Researcher: The target is a TlpA disulfide reductase family protein from Massilia.

Target sequence: MCAAPAWRRWWAGARRCAALVCLIAAASAPASAFHLTDVQGQRHTLERHRGKWIVLNVWATWCAPCIKEMPELEALSHSRDDVVVLGLAADGDSLPNIRRYAELLHVTYPIVAGNEATMKEFKVNAYPTTLLFDPEGKLVMTRLGQVTRRELEARLPPFPVR

Starting minibinder: DKRERFYKEIRAEMSRLNQILIKVLNSKGSPRARKKRLRRLLARFRRLLRRVRRRSRSERDSERRYLIRNIEIQIRYIRSLLR

The predicted pose of the binder on its target:
């Protein structure tokens, strides 16, 4: 009666270790670094805005179509309380100039002064760019170029009763 | 580099001209004074457009095309206000 060789037990143990390594590798990638500080010093994160839609509008003071669309975004921000509008101003503009533009355009929604890191994080390579996040913080739309209020509202639930 | 610095200067001037345009549109001055300011502003945008067109050597320069388009948008808009 010959006993089975002990080396077969080795291979069973190695397979279990490989499976555990795969599970560890499934650990979440870094969450979105959606951690923006507006020009009034208020912080904006996906967690702080959980339960609301987030419209992140990337603009520049030299961008003609950006400036033309901002009044529609202002109107949207006041038309419903389940939407947060945030303006991300392009890197390379001064904070005083960004504030002056918001005042001149009568924009009341929060404005964030962008930097190189934020432009890279949101993969901004054209202006305007509009990102829509759902109430769970999932990115559900990226719009390159000018956006209308109607286009944004088509992605939103019906207007809520206050 | 020199090209990047040039485009930075162009964007800065576009921002200054856009600010003037917004101020003109928000002003309550006489229609005649407003049109005079718009004509001066139009001339500045046209001069800026010529600067961008003269400096580029490549039709593949996507930033050049993008800036030209943005300046042309403002030129057309100001012209519509003067009609």
């Amino acid at each position: 009666m010959c006993a089975a060789p002990a080396w077969r037990r080795w291979w069973a143990g190695a397979r279990r270790c490989a499976a555990l390594v795969c599970l560890i590798a499934a650990a979440s990638a870094p969450a979105s670094a959606f951690h923006l500080t507006d020009v009034q010093g208020q912080r904006h994160t996906l967690e702080r805005h959980r339960g609301k839609w987030i419209v992140l509008n990337v603009w520049a003071t030299w961008c003609a179509p950006c400036i033309k669309e901002m009044p529609e975004l202002e109107a949207l921000s006041h038309s419903r309380d389940d939407v947060v509008v945030l303006g991300l101003a392009a890197d390379g503009d001064s904070l005083p100039n960004i504030r002056r533009y918001a005042e001149l355009l009568h924009v009341t929604y929060p404005i964030v002064a962008g930097n190189e890191a934020t432009m890279k994080e949101f993969k901004v390579n054209a202006y305007p760019t509009t990102l829509l996040f759902d109430p769970e913080g999932k990115l559900v739309m990226t719009r390159l170029g000018q956006v209308t209020r109607r286009e944004l509202e088509a992605r939103l639930p019906p207007f809520p009763v206050r | 580099d020199k090209r990047e610095r040039f485009y930075k200067e162009i964007r800065a001037e576009m921002s200054r001209l856009n600010q003037i345009l917004i101020k003109v549109l928000n002003s309550k001055g006489s229609p005649r004074a407003r049109k005079k300011r718009l004509r001066r502003l139009l001339a500045r945008f046209r001069r800026l457009l010529r600067r961008v067109r003269r400096r580029s050597r490549s039709e593949r320069d996507s930033e050049r095309r993008y800036l030209i388009r943005n300046i042309e948008i403002q030129i057309r808009y100001i012209r519509s206000l003067l009609r």

Modeller: All structures and binding outcomes here are computed, not measured.

Researcher: The first round changes the binder's first helix with p.Arg11Lys and p.Gln19Phe. What happens?

Modeller: Computed binding goes up, and this becomes the incumbent. Lys11 rests against target Trp62, as arginine does. Phe19 gives up glutamine's hydrogen bond to target Asn97 but still meets Arg100, Tyr101 and Leu104. Elsewhere, binder Ile22 leaves target Tyr101, and binder Asn26 loses its bond to the target's Leu104 backbone. An aromatic ring plausibly suits this largely nonpolar patch, though neither change is isolated.

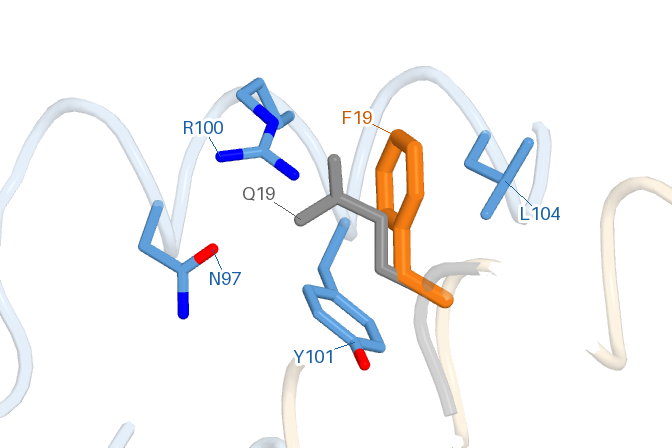
The p.Gln19Phe change, with the old side chain gray, the new one orange, and target Asn97, Arg100, Tyr101 and Leu104 blue. The close-ups each come from a single predicted structure, whose polar contacts are dashed; the discussion ignores those that don't recur across predictions.

Researcher: What about p.Ser15Ile, in the same helix?

Modeller: It is predicted to bind far worse. The binder's serine hydrogen-bonds to target Thr61 and Asn97 and nestles against Trp62, while its backbone bonds to Tyr101. Isoleucine yields no reliable complex, perhaps because it adds bulk and removes the hydroxyl.

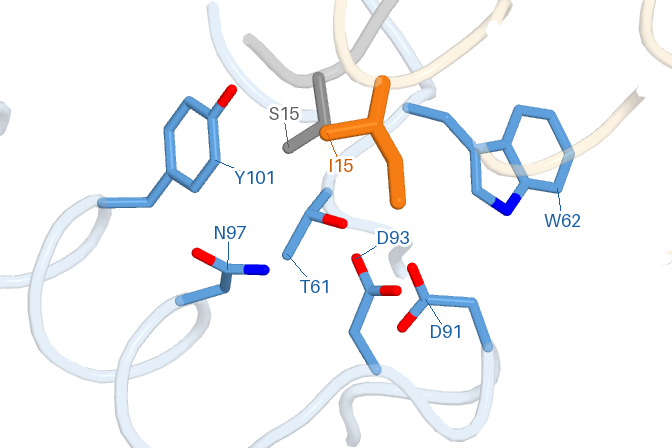
The p.Ser15Ile change beside target Thr61, Trp62, Asn97 and Tyr101.

Researcher: And p.Lys11Arg with p.Asn18Tyr?

Modeller: That pair ranks far lower, with no dependable placement. In the incumbent, Lys11 touches target Trp62, while Asn18 bonds to the target backbone at Thr61 and Trp62 and contacts Tyr101. The starting design accommodates Arg11, so replacing the compact amide with a large ring is the likelier cause.

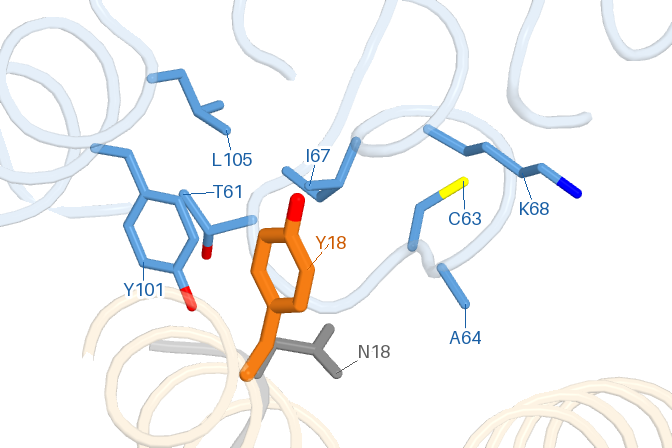
The p.Asn18Tyr change laid onto the incumbent's pose, near target Thr61, Ile67 and Tyr101.

Researcher: How does p.Ile22Phe fare alongside p.Ile73Trp in the third helix?

Modeller: Computed binding is about unchanged, so the incumbent stays. Binder position 22 keeps target Leu104 and trades Ile67 for Leu105. Position 73 keeps target Ala64 and Pro65 and adds Lys68. The larger rings reach different neighbours without an evident net benefit.

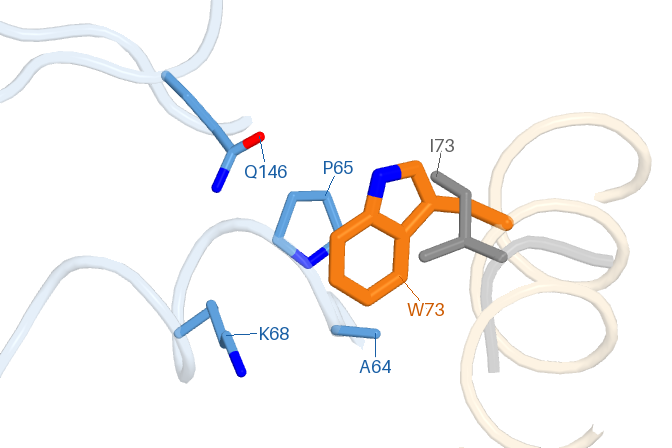
The p.Ile73Trp change with target Ala64, Pro65, Lys68 and Gln146.

Researcher: What do p.Ser15Lys and p.Phe19Trp do together?

Modeller: The predicted effect is strongly negative, and the binder has no trustworthy position. Lysine may be too long for serine's place by target Thr61 and Asn97. Tryptophan might also fit poorly where phenylalanine meets target Arg100, Tyr101 and Leu104, but the effects cannot be separated.

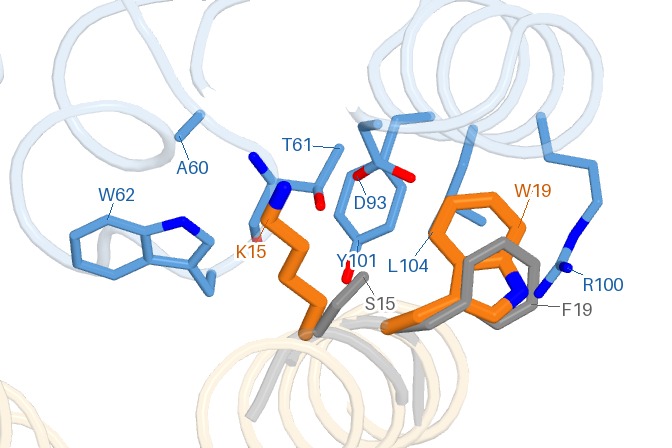
The p.Ser15Lys and p.Phe19Trp changes laid onto the incumbent's pose, near target Thr61, Trp62, Tyr101 and Leu104.

Researcher: And p.Ser15Asn on its own?

Modeller: Computed binding goes down sharply, with no convincing complex. Asparagine can form hydrogen bonds, so polarity alone seems insufficient. Bridging target Thr61 and Asn97 probably depends on serine's small size and geometry.

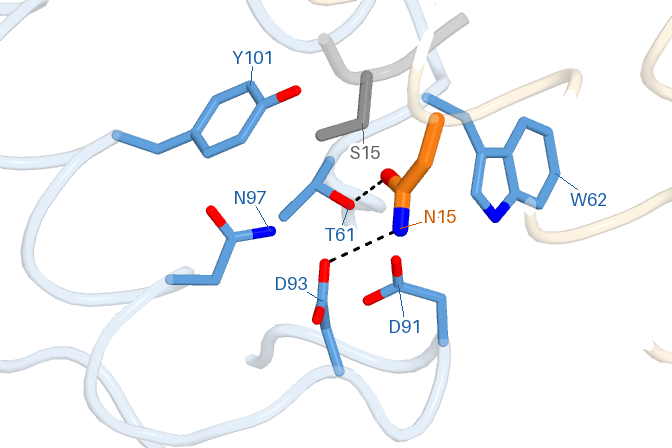
The p.Ser15Asn change among target Thr61, Trp62, Asn97 and Tyr101.

Researcher: How about p.Ser15Leu with p.Asn18Thr?

Modeller: This is predicted to weaken binding greatly, and the new contacts are uncertain. Leucine cannot reproduce serine's side-chain bonds, and threonine may be too short to reach the target's Thr61 and Trp62 backbone as asparagine does. Either could be responsible.

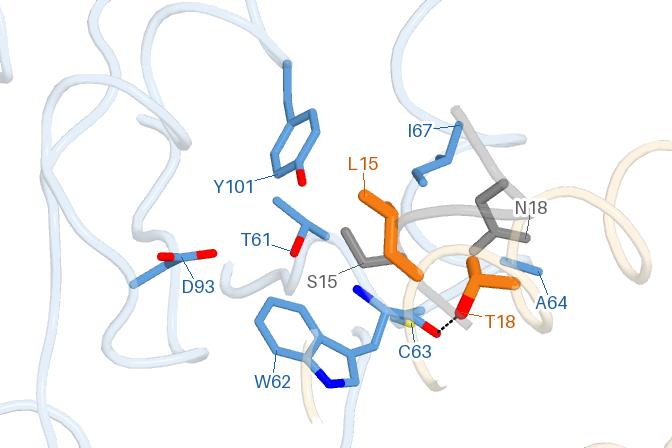
The p.Asn18Thr and p.Ser15Leu changes beside target Thr61, Trp62, Ile67 and Tyr101.

Researcher: What comes of p.Ile22Val with p.Tyr66Met?

Modeller: The pair ranks higher and is carried forward. Binder Val22 retains target Leu104 but loses Ile67. On the third helix, Met66 keeps tyrosine's contact with target Trp62 and lies against Tyr127 instead of bonding to its backbone. Flexible methionine may settle well against these rings, although valine could also account for the gain.

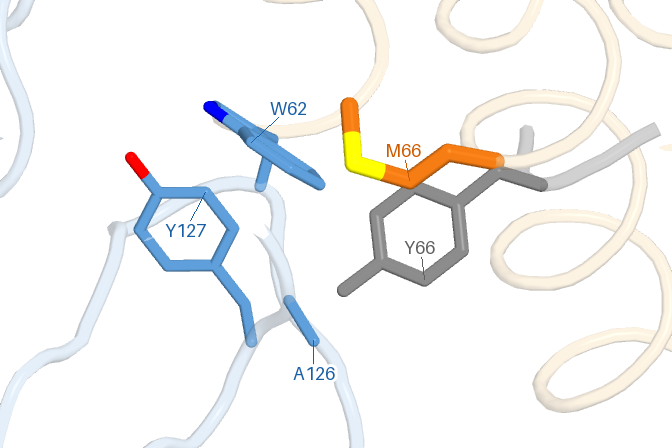
The p.Tyr66Met change with target Trp62, Ala126 and Tyr127.

Researcher: And p.Tyr77Lys, further along that helix?

Modeller: The predicted effect is positive, making this the incumbent. Binder Tyr77 leans on target Lys68, whereas the new lysine has no persistent partner on the target. The contacts don't explain the improvement.

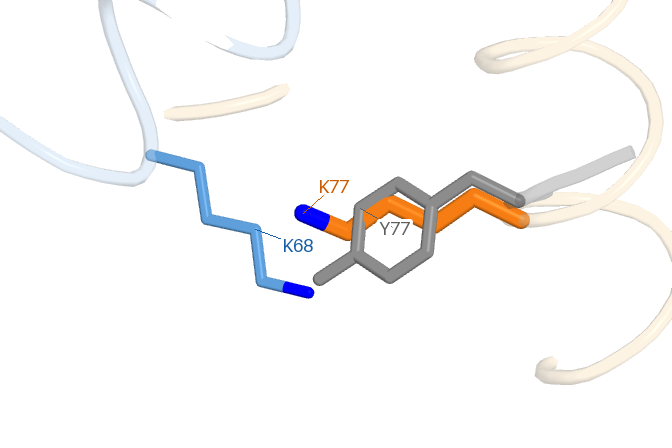
The p.Tyr77Lys change beside target Lys68.

Researcher: What does p.Ser15Tyr do?

Modeller: It ranks far lower. Tyrosine touches target Thr61, Asn97 and Tyr101, but serine's hydrogen bonds to them disappear. The binder shifts, and its Asn18 loses the bond to the target's Thr61 backbone. The ring appears to push the helix out of position.

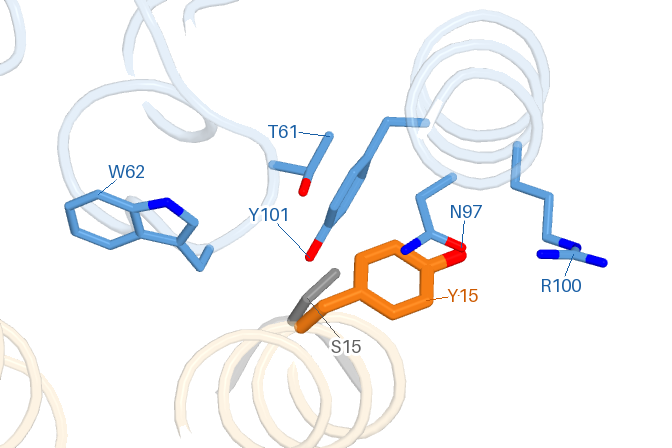
The p.Ser15Tyr change among target Thr61, Trp62, Asn97 and Tyr101.

Researcher: Suppose p.Ser15Tyr comes with p.Ile73Asp?

Modeller: Computed binding goes down steeply, and no credible arrangement emerges. Binder Ile73 only grazes target Ala64 and Pro65. Losing serine's bonds could explain the drop by itself, so this says little about aspartate.

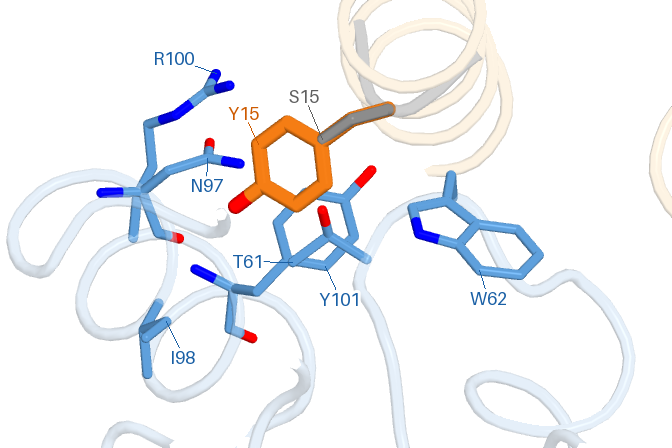
The p.Ser15Tyr change laid onto the incumbent's pose, near target Thr61, Asn97 and Tyr101.

Researcher: What about p.Lys11Arg with p.Val22Thr?

Modeller: That design is predicted to bind much worse and cannot be placed reliably. In the incumbent, Lys11 meets target Trp62 and Val22 meets target Leu104. Threonine resembles valine in shape but would bring a hydroxyl to a nonpolar contact. That may be costly, though arginine could contribute too.

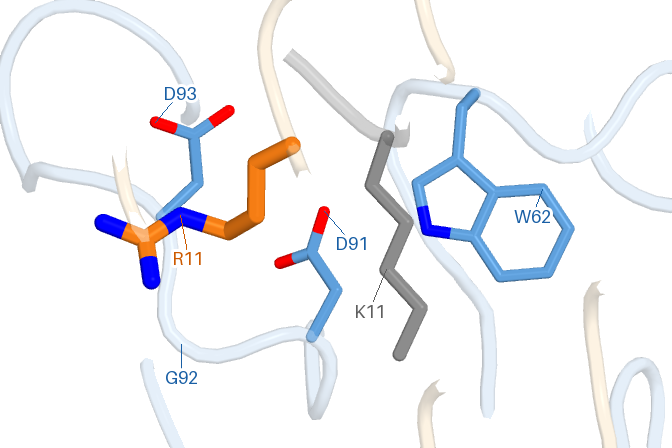
The p.Lys11Arg change with target Trp62, Asp91, Gly92 and Asp93.

Researcher: And p.Ser15Tyr with p.Asn18Leu?

Modeller: The predicted effect is heavily negative, leaving the binding mode unresolved. Both original side chains hydrogen-bond to the target loop around Thr61, so the pair presumably removes the binder's polar anchor there.

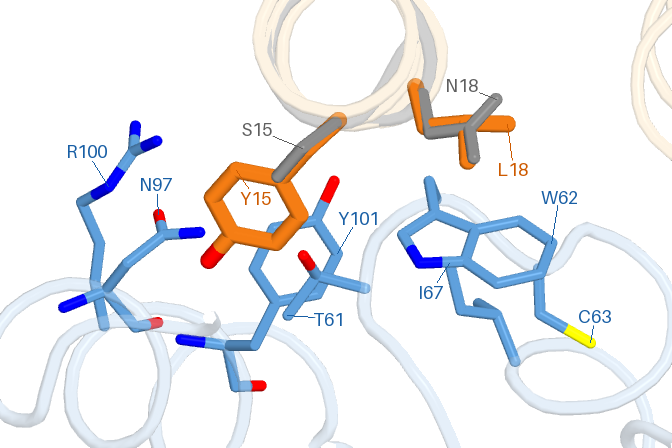
The p.Ser15Tyr and p.Asn18Leu changes laid onto the incumbent's pose, near target Thr61, Trp62, Ile67 and Asn97.

Researcher: How do p.Met14Ile and p.Ser15Tyr fare?

Modeller: They rank far lower, without a dependable complex. Binder Met14 lies against target Trp62, and branched isoleucine might fit differently. However, tyrosine alone already disrupts serine's bonds, so isoleucine's effect is unknown.

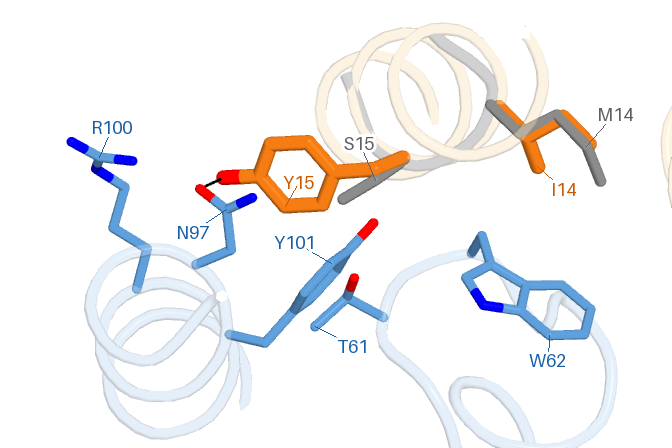
The p.Ser15Tyr and p.Met14Ile changes beside target Thr61, Trp62, Asn97 and Tyr101.

Researcher: What about p.Asn18Leu alone?

Modeller: It is predicted to weaken binding severely. Asparagine bonds to the target backbone at Thr61 and Trp62 and touches Ile67. Leucine instead rests against target Trp62 and Ala64, and the binder moves. Since the side chains are similar in size, the amide's hydrogen bonding looks like the important feature.

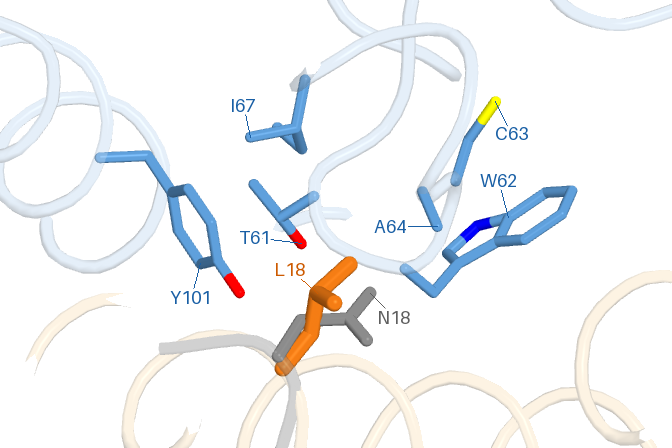
The p.Asn18Leu change with target Thr61, Trp62, Ala64 and Ile67.

Researcher: And p.Ser15Thr with p.Phe19Leu?

Modeller: Computed binding goes down, so the incumbent stays. Thr15 keeps the bond to target Thr61 and gains one to the Trp62 backbone, but loses those to Asn97 and Tyr101. Leu19 touches only target Tyr101, giving up Arg100, Leu104 and its own backbone bond. Binder Asn26 regains its bond to target Leu104, while binder Asn70 leaves target Trp62. Keeping a small hydroxyl side chain may limit the damage, but either change could cause the decline.

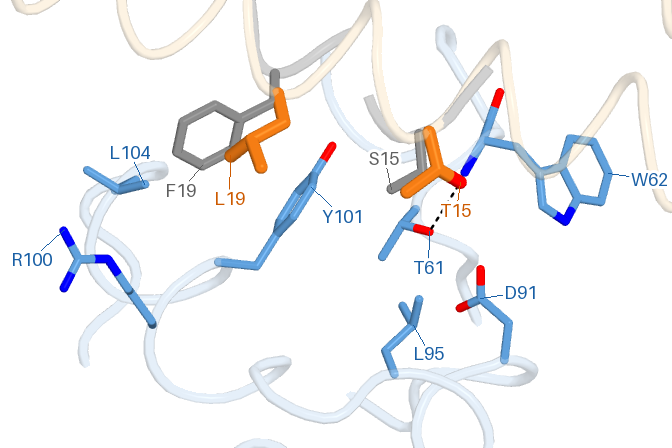
The p.Ser15Thr and p.Phe19Leu changes among target Thr61, Trp62, Arg100, Tyr101 and Leu104.

Researcher: Which design is best overall?

Modeller: The one carrying p.Arg11Lys, p.Gln19Phe, p.Ile22Val, p.Tyr66Met and p.Tyr77Lys. It is predicted to bind far better than the start, with a confidently modelled interface.

Final sequence: DKRERFYKEIKAEMSRLNFILVKVLNSKGSPRARKKRLRRLLARFRRLLRRVRRRSRSERDSERRMLIRNIEIQIRKIRSLLR

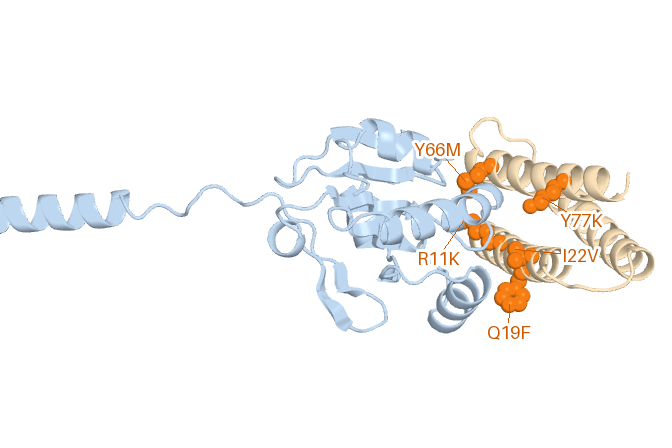
The whole final complex, with the target pale blue, the binder pale orange and side chains differing from the start as orange spheres.

Researcher: What does this target want from a binder?

Modeller: Above all, the predictions favor compact hydrogen-bonding side chains on the first helix: Ser15 for target Thr61 and Asn97, and Asn18 for the target backbone at Thr61 and Trp62. Every variant replacing either ranks lower, including the single changes.

Around that polar centre, they favor mostly nonpolar contact. Binder Lys11, Met14, Met66 and Leu67 gather around target Trp62. Binder Phe19 covers target Arg100, Tyr101 and Leu104, with binder Val22 also meeting Leu104. The preferences at 11, 19, 22 and 66 are less certain because they come from paired changes. Binder Asn70 bonds to the target's Ala64 backbone and binder Gln74 touches that residue, though neither is varied. At binder position 77, lysine is favored over tyrosine despite making no lasting contact.

The predictions argue against extra bulk at 15, against losing the amide at 18 and, more tentatively, against a polar side chain at 22. Enlarging 22 and 73 together into aromatic rings brings no computed gain.